Substitutions in a minibinder against a cupin domain-containing protein

The target is a cupin domain-containing protein from Pseudomonadota.

Target sequence: MLKQVRRIVTANDANGKSEVLLDGIADHTITVLTELWQTPAGKHDHNSPEDLARRSHGIEPPPGGTIFRFFQIAPESGSAHLSREERQQAAHDWFAAMGSAHLQPDTSRHETMHRSPTTDYIVLLSGQITLVLDKEERDLKPFDVVIQRGTNHAWVNRGTEDALLMSVLVDAEHEV

Starting binder sequence: GNKEFAEEIYERLLKEYVEVEYESEEEAKAAKKATEKELKKLNPKLKVFAVRAYGYFFLVVRR

Modelled complex:
Amino acid sequence: MLKQVRRIVTANDANGKSEVLLDGIADHTITVLTELWQTPAGKHDHNSPEDLARRSHGIEPPPGGTIFRFFQIAPESGSAHLSREERQQAAHDWFAAMGSAHLQPDTSRHETMHRSPTTDYIVLLSGQITLVLDKEERDLKPFDVVIQRGTNHAWVNRGTEDALLMSVLVDAEHEV
Amino acid sequence: GNKEFAEEIYERLLKEYVEVEYESEEEAKAAKKATEKELKKLNPKLKVFAVRAYGYFFLVVRR
Repeated sequence: MLKQVRRIVTANDANGKSEVLLDGIADHTITVLTELWQTPAGKHDHNSPEDLARRSHGIEPPPGGTIFRFFQIAPESGSAHLSREERQQAAHDWFAAMGSAHLQPDTSRHETMHRSPTTDYIVLLSGQITLVLDKEERDLKPFDVVIQRGTNHAWVNRGTEDALLMSVLVDAEHEV
Repeated sequence: GNKEFAEEIYERLLKEYVEVEYESEEEAKAAKKATEKELKKLNPKLKVFAVRAYGYFFLVVRR
């Protein structure tokens, strides 16, 4: 079961005074992604009542913009009964479902290896996660931080509990 | 039934993307099998997936 995340979004009223626009459980998910917000390129409309998290329907941020989300990963041991071929097919199908088949240039080290043209700010909030790169790995503990600079990587949970990560993806390919 | 479920999913697709979570991969695959033909009658360009996503299971439908 995915963690329920309370999300508060603020706005300015017609007189420029601060208020709460939304306060509730974030309920827009894309499989294991809990979408919290996104921002466009250029000018932000802080007076709009639109919930911009609801515009998210894939991994990548809008061109020139950002996405803010939580990502949850169950222990890899729950898939230990799958063959390598079955795990590869499952990962392929998920990235295709995300509209993101193009993000998997090299899965030789792990079936969920992927790369996007983004700078990602990642924090592990709970559980354990291993960052897998093409040449090396790093085990993370809660509150460890990763700056993902458009690199091929996988997030692998070799622990016994769900891992919860917060992330902000910043488009690094499109000019503003 | 299967047709009614597909029609409910189709109504939700006004936002480009719909998902339904299941407790097992078998249930997600059964949901895809049961609904894909009906969904594609409503719009033949729909993409329908049963996915295992990092230990969780979903039917995903998108434009």

Every structure and outcome here comes from computation, not from laboratory measurement.

The first mutant changes the binder's strands with F to I at position 49, V to N at position 51 and F to Q at position 58: keep or toss?

Result: Toss; predicted binding is far worse. In the starting binder, F49 rests on target A96 and A97, V51 on target W94, and F58 on target T31. The mutant cannot be placed reliably on the target. Lost hydrophobic packing is a likely cause, though no single substitution can be blamed.

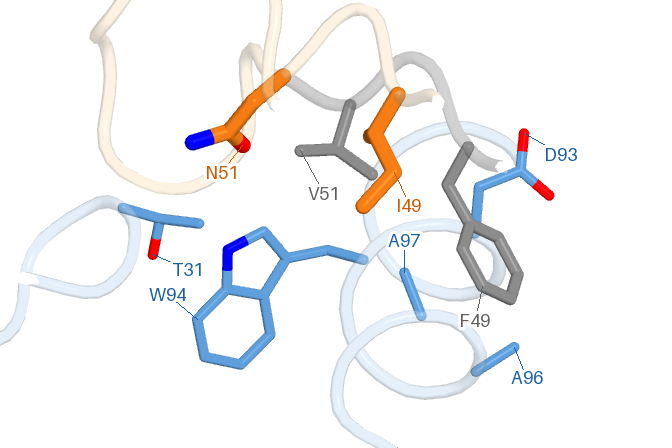
V to N at position 51 and F to I at position 49 near target W94, A96 and A97, with old side chains gray, new ones orange and target residues blue. These views use one predicted model apiece and draw its polar contacts as dashes; the description keeps to bonds found in a majority of the models.

Does A to T at position 53, in the binder's second strand, reduce binding?

Result: Yes, it is predicted to. Both side chains touch target W94, so the contacts do not explain the loss. Branched threonine may fit less comfortably than alanine.

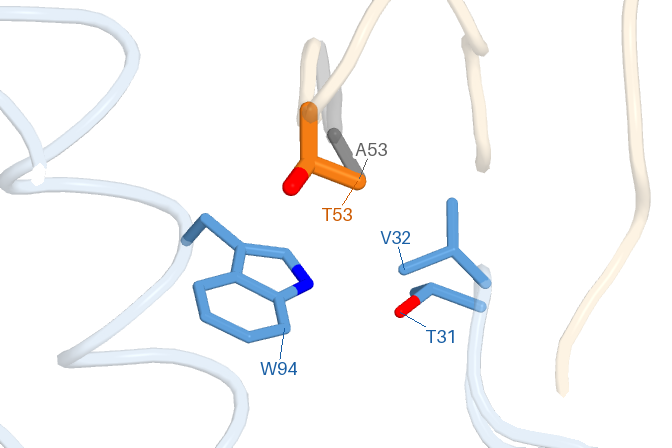
A to T at position 53, beside target V32 and W94.

Do F to L at position 49, R to F at position 52 and R to F at position 62 impair binding?

Result: Yes, modelled binding is severely impaired, and no dependable bound arrangement emerges. Binder R52 originally hydrogen-bonds to target S79, and binder R62 to the backbone of target H57, A97 and M98. Phenylalanine side chains cannot make those bonds, which may contribute.

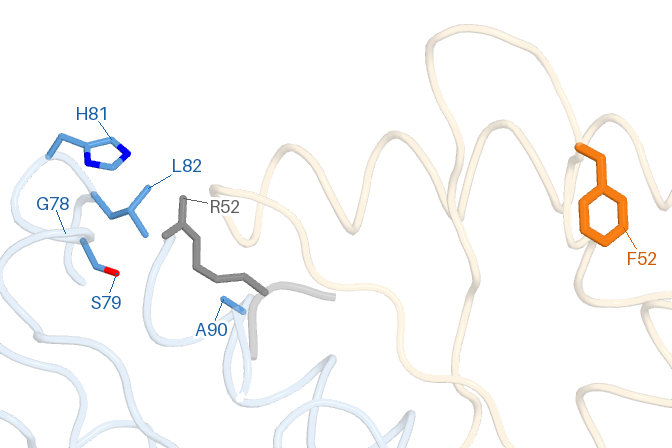
R to F at position 52, overlaid on the earlier pose near target S79, L82 and A90.

L to D at position 14, in a binder loop: keep or toss?

Result: Keep; predicted binding improves, making this the best design so far. Neither residue makes a lasting target contact, so any explanation is indirect. Binder K15 starts out near the similarly positive target R54, and a neighboring negative charge might ease that repulsion.

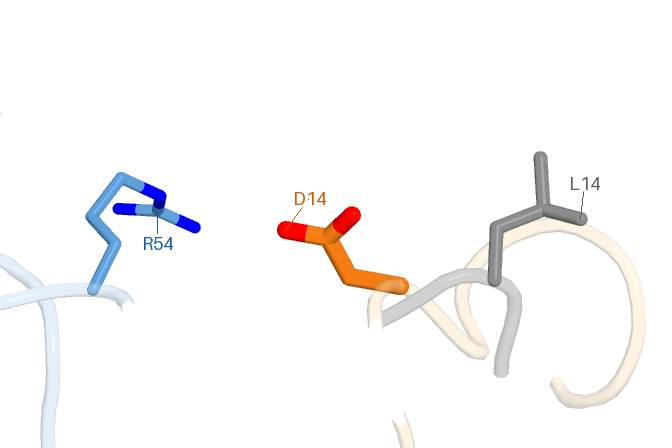
L to D at position 14, shown with target R54.

With binder D14 in place, do Y to W at position 17, R to L at position 52 and R to K at position 62 reduce binding?

Result: Yes, computed binding falls. On the first strand, binder W17 keeps target I30 and trades H57 for A97 and M98. Binder L52 touches target A90 but gives up S79 and L82, while binder K62 bonds only to the backbone of target A97. The lost hydrogen bonds may outweigh any new packing.

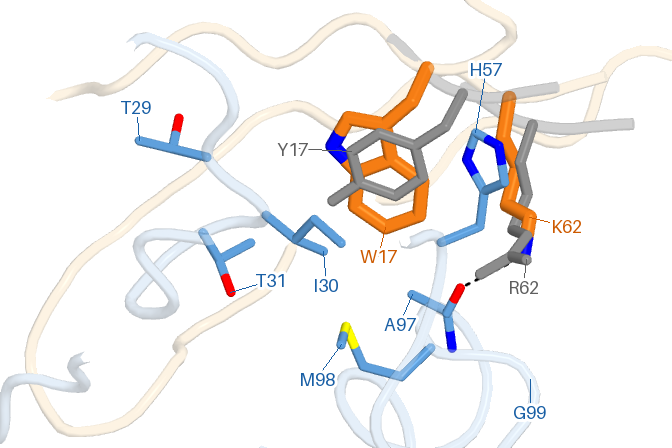
Y to W at position 17 and R to K at position 62, near target I30, H57, A97 and M98.

Does Y to I at position 54, in the loop between the binder's second and third strands, impair binding?

Result: Yes, binding is expected to weaken. Tyrosine lies against target V32, I73, W94 and T112, and its backbone hydrogen-bonds to that of target A74. Isoleucine touches target V32, I73 and A74 but loses the rest, including the hydrogen bond. Its branching may distort the loop.

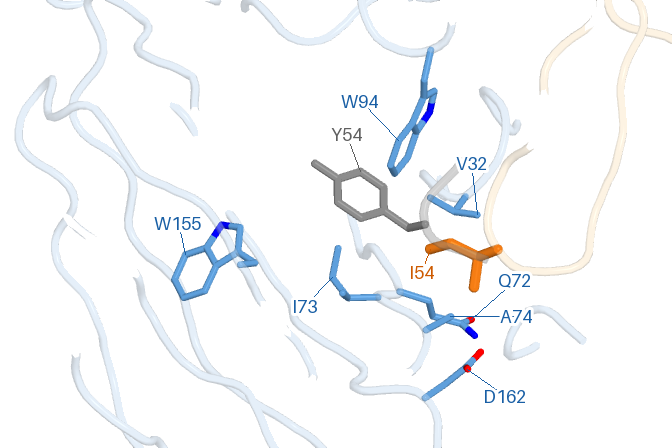
Y to I at position 54, among target V32, I73, A74 and W94.

F to L at position 49, Y to W at position 54 and R to L at position 62: keep or toss?

Result: Either; predicted binding is about the same, and the substitutions are not carried forward. Binder W54 preserves the tyrosine's contacts and adds target F95. Both leucines touch only target A97, so position 62 loses its hydrogen bonds. Gains and losses may cancel.

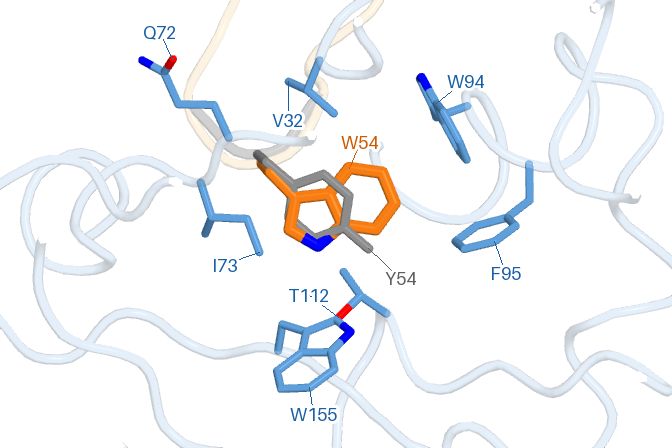
Y to W at position 54, among target I73, W94, F95 and T112.

Do R to G at position 52 and Y to H at position 54 reduce binding?

Result: Yes, modelled binding drops. Glycine surrenders the arginine's hold on target S79, L82 and A90 and merely grazes W94. Histidine shifts to target M1, Q72 and D162, losing the bond to A74. Its new hydrogen bonds apparently cannot offset the combined losses.

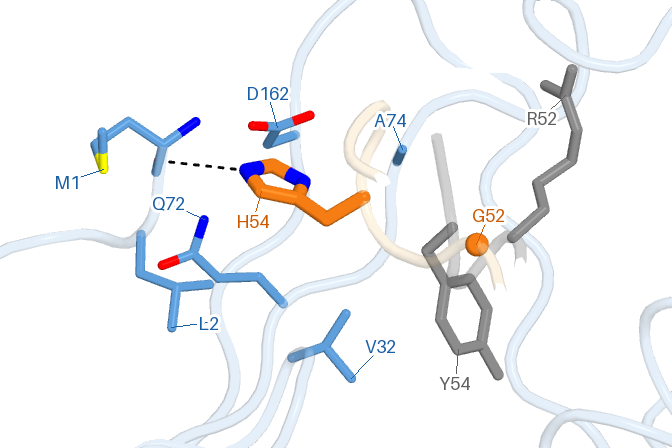
Y to H at position 54 and R to G at position 52, with the old binder overlaid on the new pose near target M1, Q72 and D162.

Does F to Y at position 49 impair binding?

Result: No; predicted binding is left essentially intact. Either ring covers A96 and A97 on a target helix, and the hydroxyl finds no partner there. The binder retains F49.

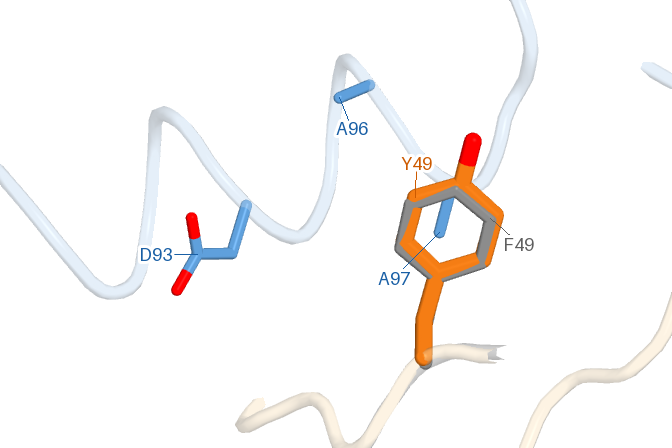
F to Y at position 49, beside target D93, A96 and A97.

D to P at position 14, E to A at position 16 and R to P at position 52: keep or toss?

Result: Toss; computed binding worsens sharply. Binder position 14 still has no stable target partner, position 16 loses target H57, and position 52 retains only target A90. Proline lacks a backbone hydrogen-bond donor and may disrupt the second strand, although its effect is not isolated.

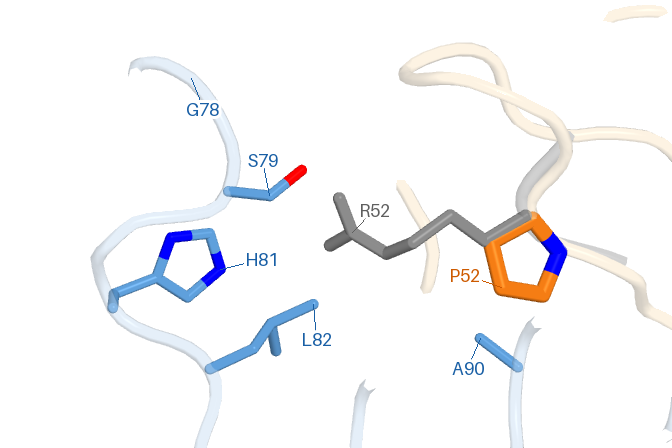
R to P at position 52, near target S79, L82 and A90.

Do K to G at position 15 and E to G at position 16 reduce binding?

Result: No, they are predicted to increase it, and both join D14 in the best design so far. Binder G16 gives up the glutamate's contact with target H57, but G15 makes a backbone hydrogen bond to that histidine, where lysine had no persistent contact. Glycine's flexibility may let the loop turn its backbone toward the target.

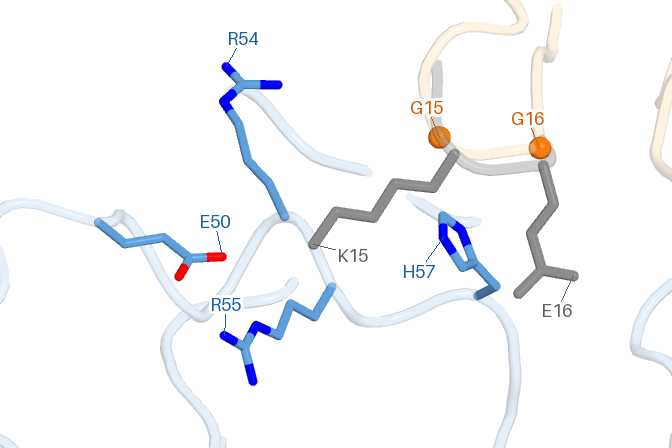
K to G at position 15 and E to G at position 16, near target R54 and H57.

Does Y to F at position 54 impair binding?

Result: No; modelled binding stays about level. Phenylalanine keeps the same packing and the backbone bond to target A74, suggesting that the hydroxyl contributes little. The binder retains Y54.

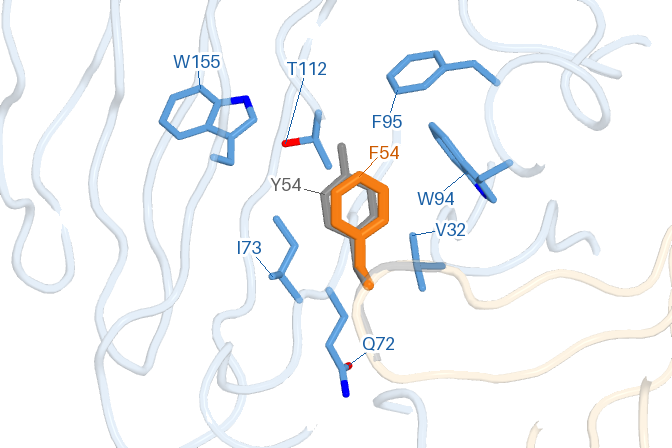
Y to F at position 54, among target V32, I73, W94 and T112.

R to M at position 52: keep or toss?

Result: Toss; predicted binding worsens. Methionine still lies against target L82 and A90 but loses the hydrogen bond to S79. Arginine's charged, polar tip seems to offer something that a hydrophobic chain does not.

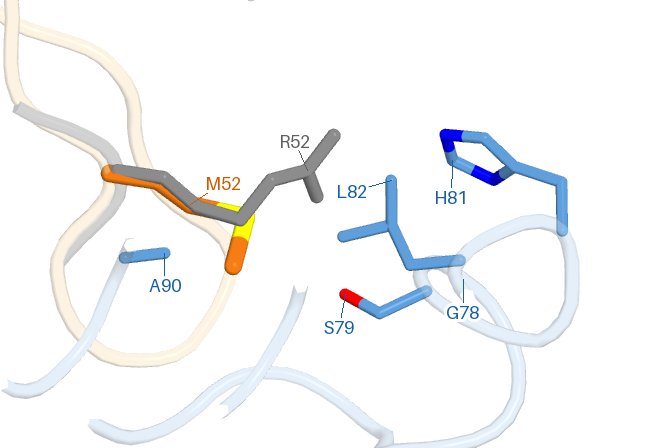
R to M at position 52, beside target S79, L82 and A90.

Does pairing R to M at position 52 with F to I at position 58 reduce binding?

Result: Yes, computed binding falls steeply. Binder M52 now touches only target A90. Binder I58 still meets target T31, but nearby binder Y56 loses its contact with target A74 and its bond to D162. Since methionine alone costs less, the ring at position 58 probably helps seat the third strand.

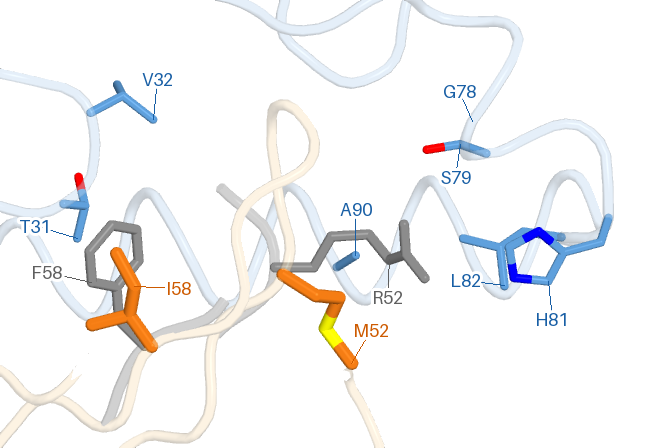
R to M at position 52 and F to I at position 58, with target T31, S79, L82 and A90.

Do Y to F at position 10, Y to S at position 54 and Y to F at position 56 impair binding?

Result: No, predicted binding improves, and all three enter the best design so far. Binder S54 gives up the ring's broad packing but hydrogen-bonds to the backbone of target Q72 and A74. Binder F56 loses the tyrosine's bonds to target Q72 and D162 and settles against hydrophobic M1, L2 and V32. Position 10, in the binder's helix, has no sustained target contact either way. Elsewhere, binder E19 and R52 lose their bonds to target T29 and S79, respectively. A snugger loop may explain the gain, but the credit cannot be divided.

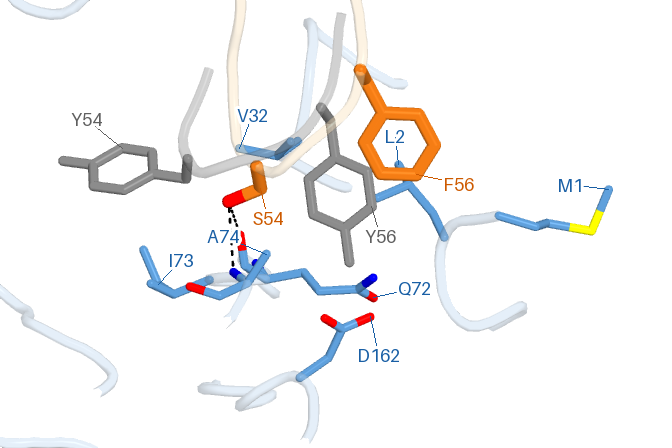
Y to S at position 54 and Y to F at position 56, among target M1, L2, V32, Q72 and A74.

E to L at position 19 and F to W at position 49: keep or toss?

Result: Toss; binding is expected to be much worse. On the first strand, binder L19 touches target I30 and T31 but loses the glutamate's hydrogen bond to the T31 backbone. Binder W49 still covers target A96 and A97. The missing bond, the bulkier ring or both could be responsible.

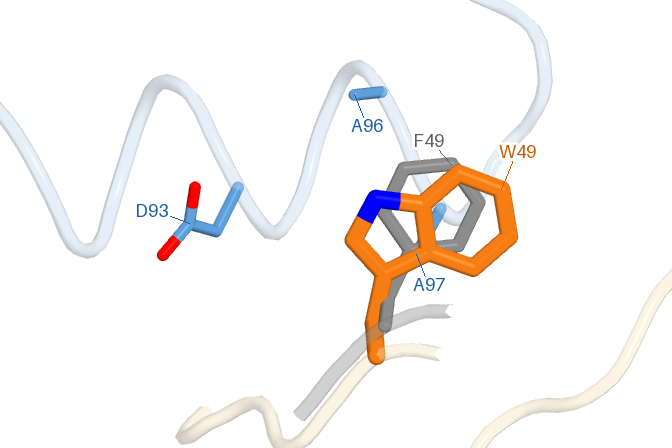
F to W at position 49, beside target D93, A96 and A97.

Does R to W at position 52 reduce binding?

Result: Yes, modelled binding declines. Tryptophan keeps target A90 but exchanges L82 for S79. A rigid, uncharged ring may suit this surface less well than flexible arginine, which stays.

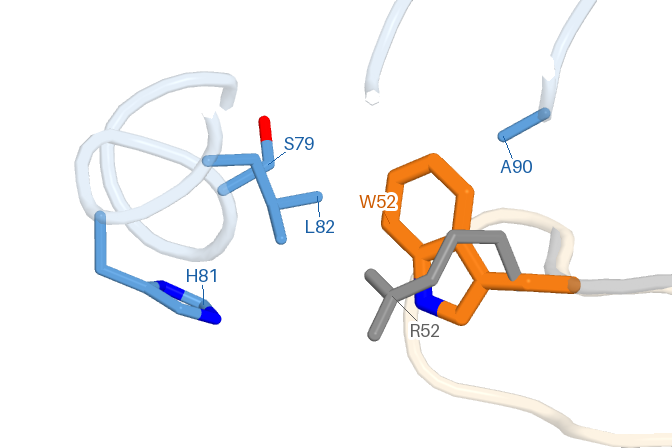
R to W at position 52, near target S79, L82 and A90.

The best design overall carries F10, D14, G15, G16, S54 and F56. Its interface is modelled with confidence, and it is predicted to bind far better than the starting binder.

Final binder sequence: GNKEFAEEIFERLDGGYVEVEYESEEEAKAAKKATEKELKKLNPKLKVFAVRASGFFFLVVRR

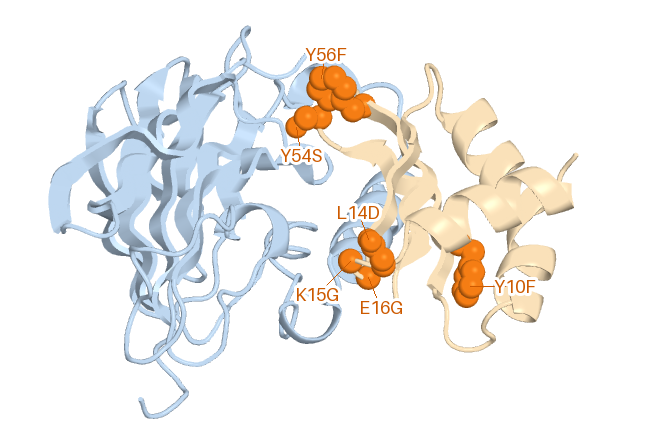
The whole final complex, with the target pale blue, the binder pale orange and side chains that differ from the start as orange spheres.

For this target, the predictions favor a largely hydrophobic sheet. Binder F49, V51 and V60 cover the target helix around W94 and A97, while binder Y17, F58 and A53 meet target I30, T31 and V32, respectively. Position 49 accepts phenylalanine or tyrosine, position 53 prefers alanine to threonine, and position 58 appears to need its ring. Binder F56 extends this surface to target M1 and L2.

Around that sheet, the predictions favor arginine at binder position 52 and hydrogen bonds to the target backbone from binder E19, R62 and position 54. An aromatic ring of the tyrosine, phenylalanine or tryptophan kind serves at 54, as does serine alongside F10 and F56, and each keeps a bond to target A74. The binder loop near target R54 and H57 does best with aspartate at 14 and glycines at 15 and 16. The changes to avoid are replacing binder R52 and putting isoleucine at 54, along with, on the weaker evidence of combined substitutions, polar residues in the hydrophobic patch, proline in the second strand, and leucine at 19 paired with tryptophan at 49.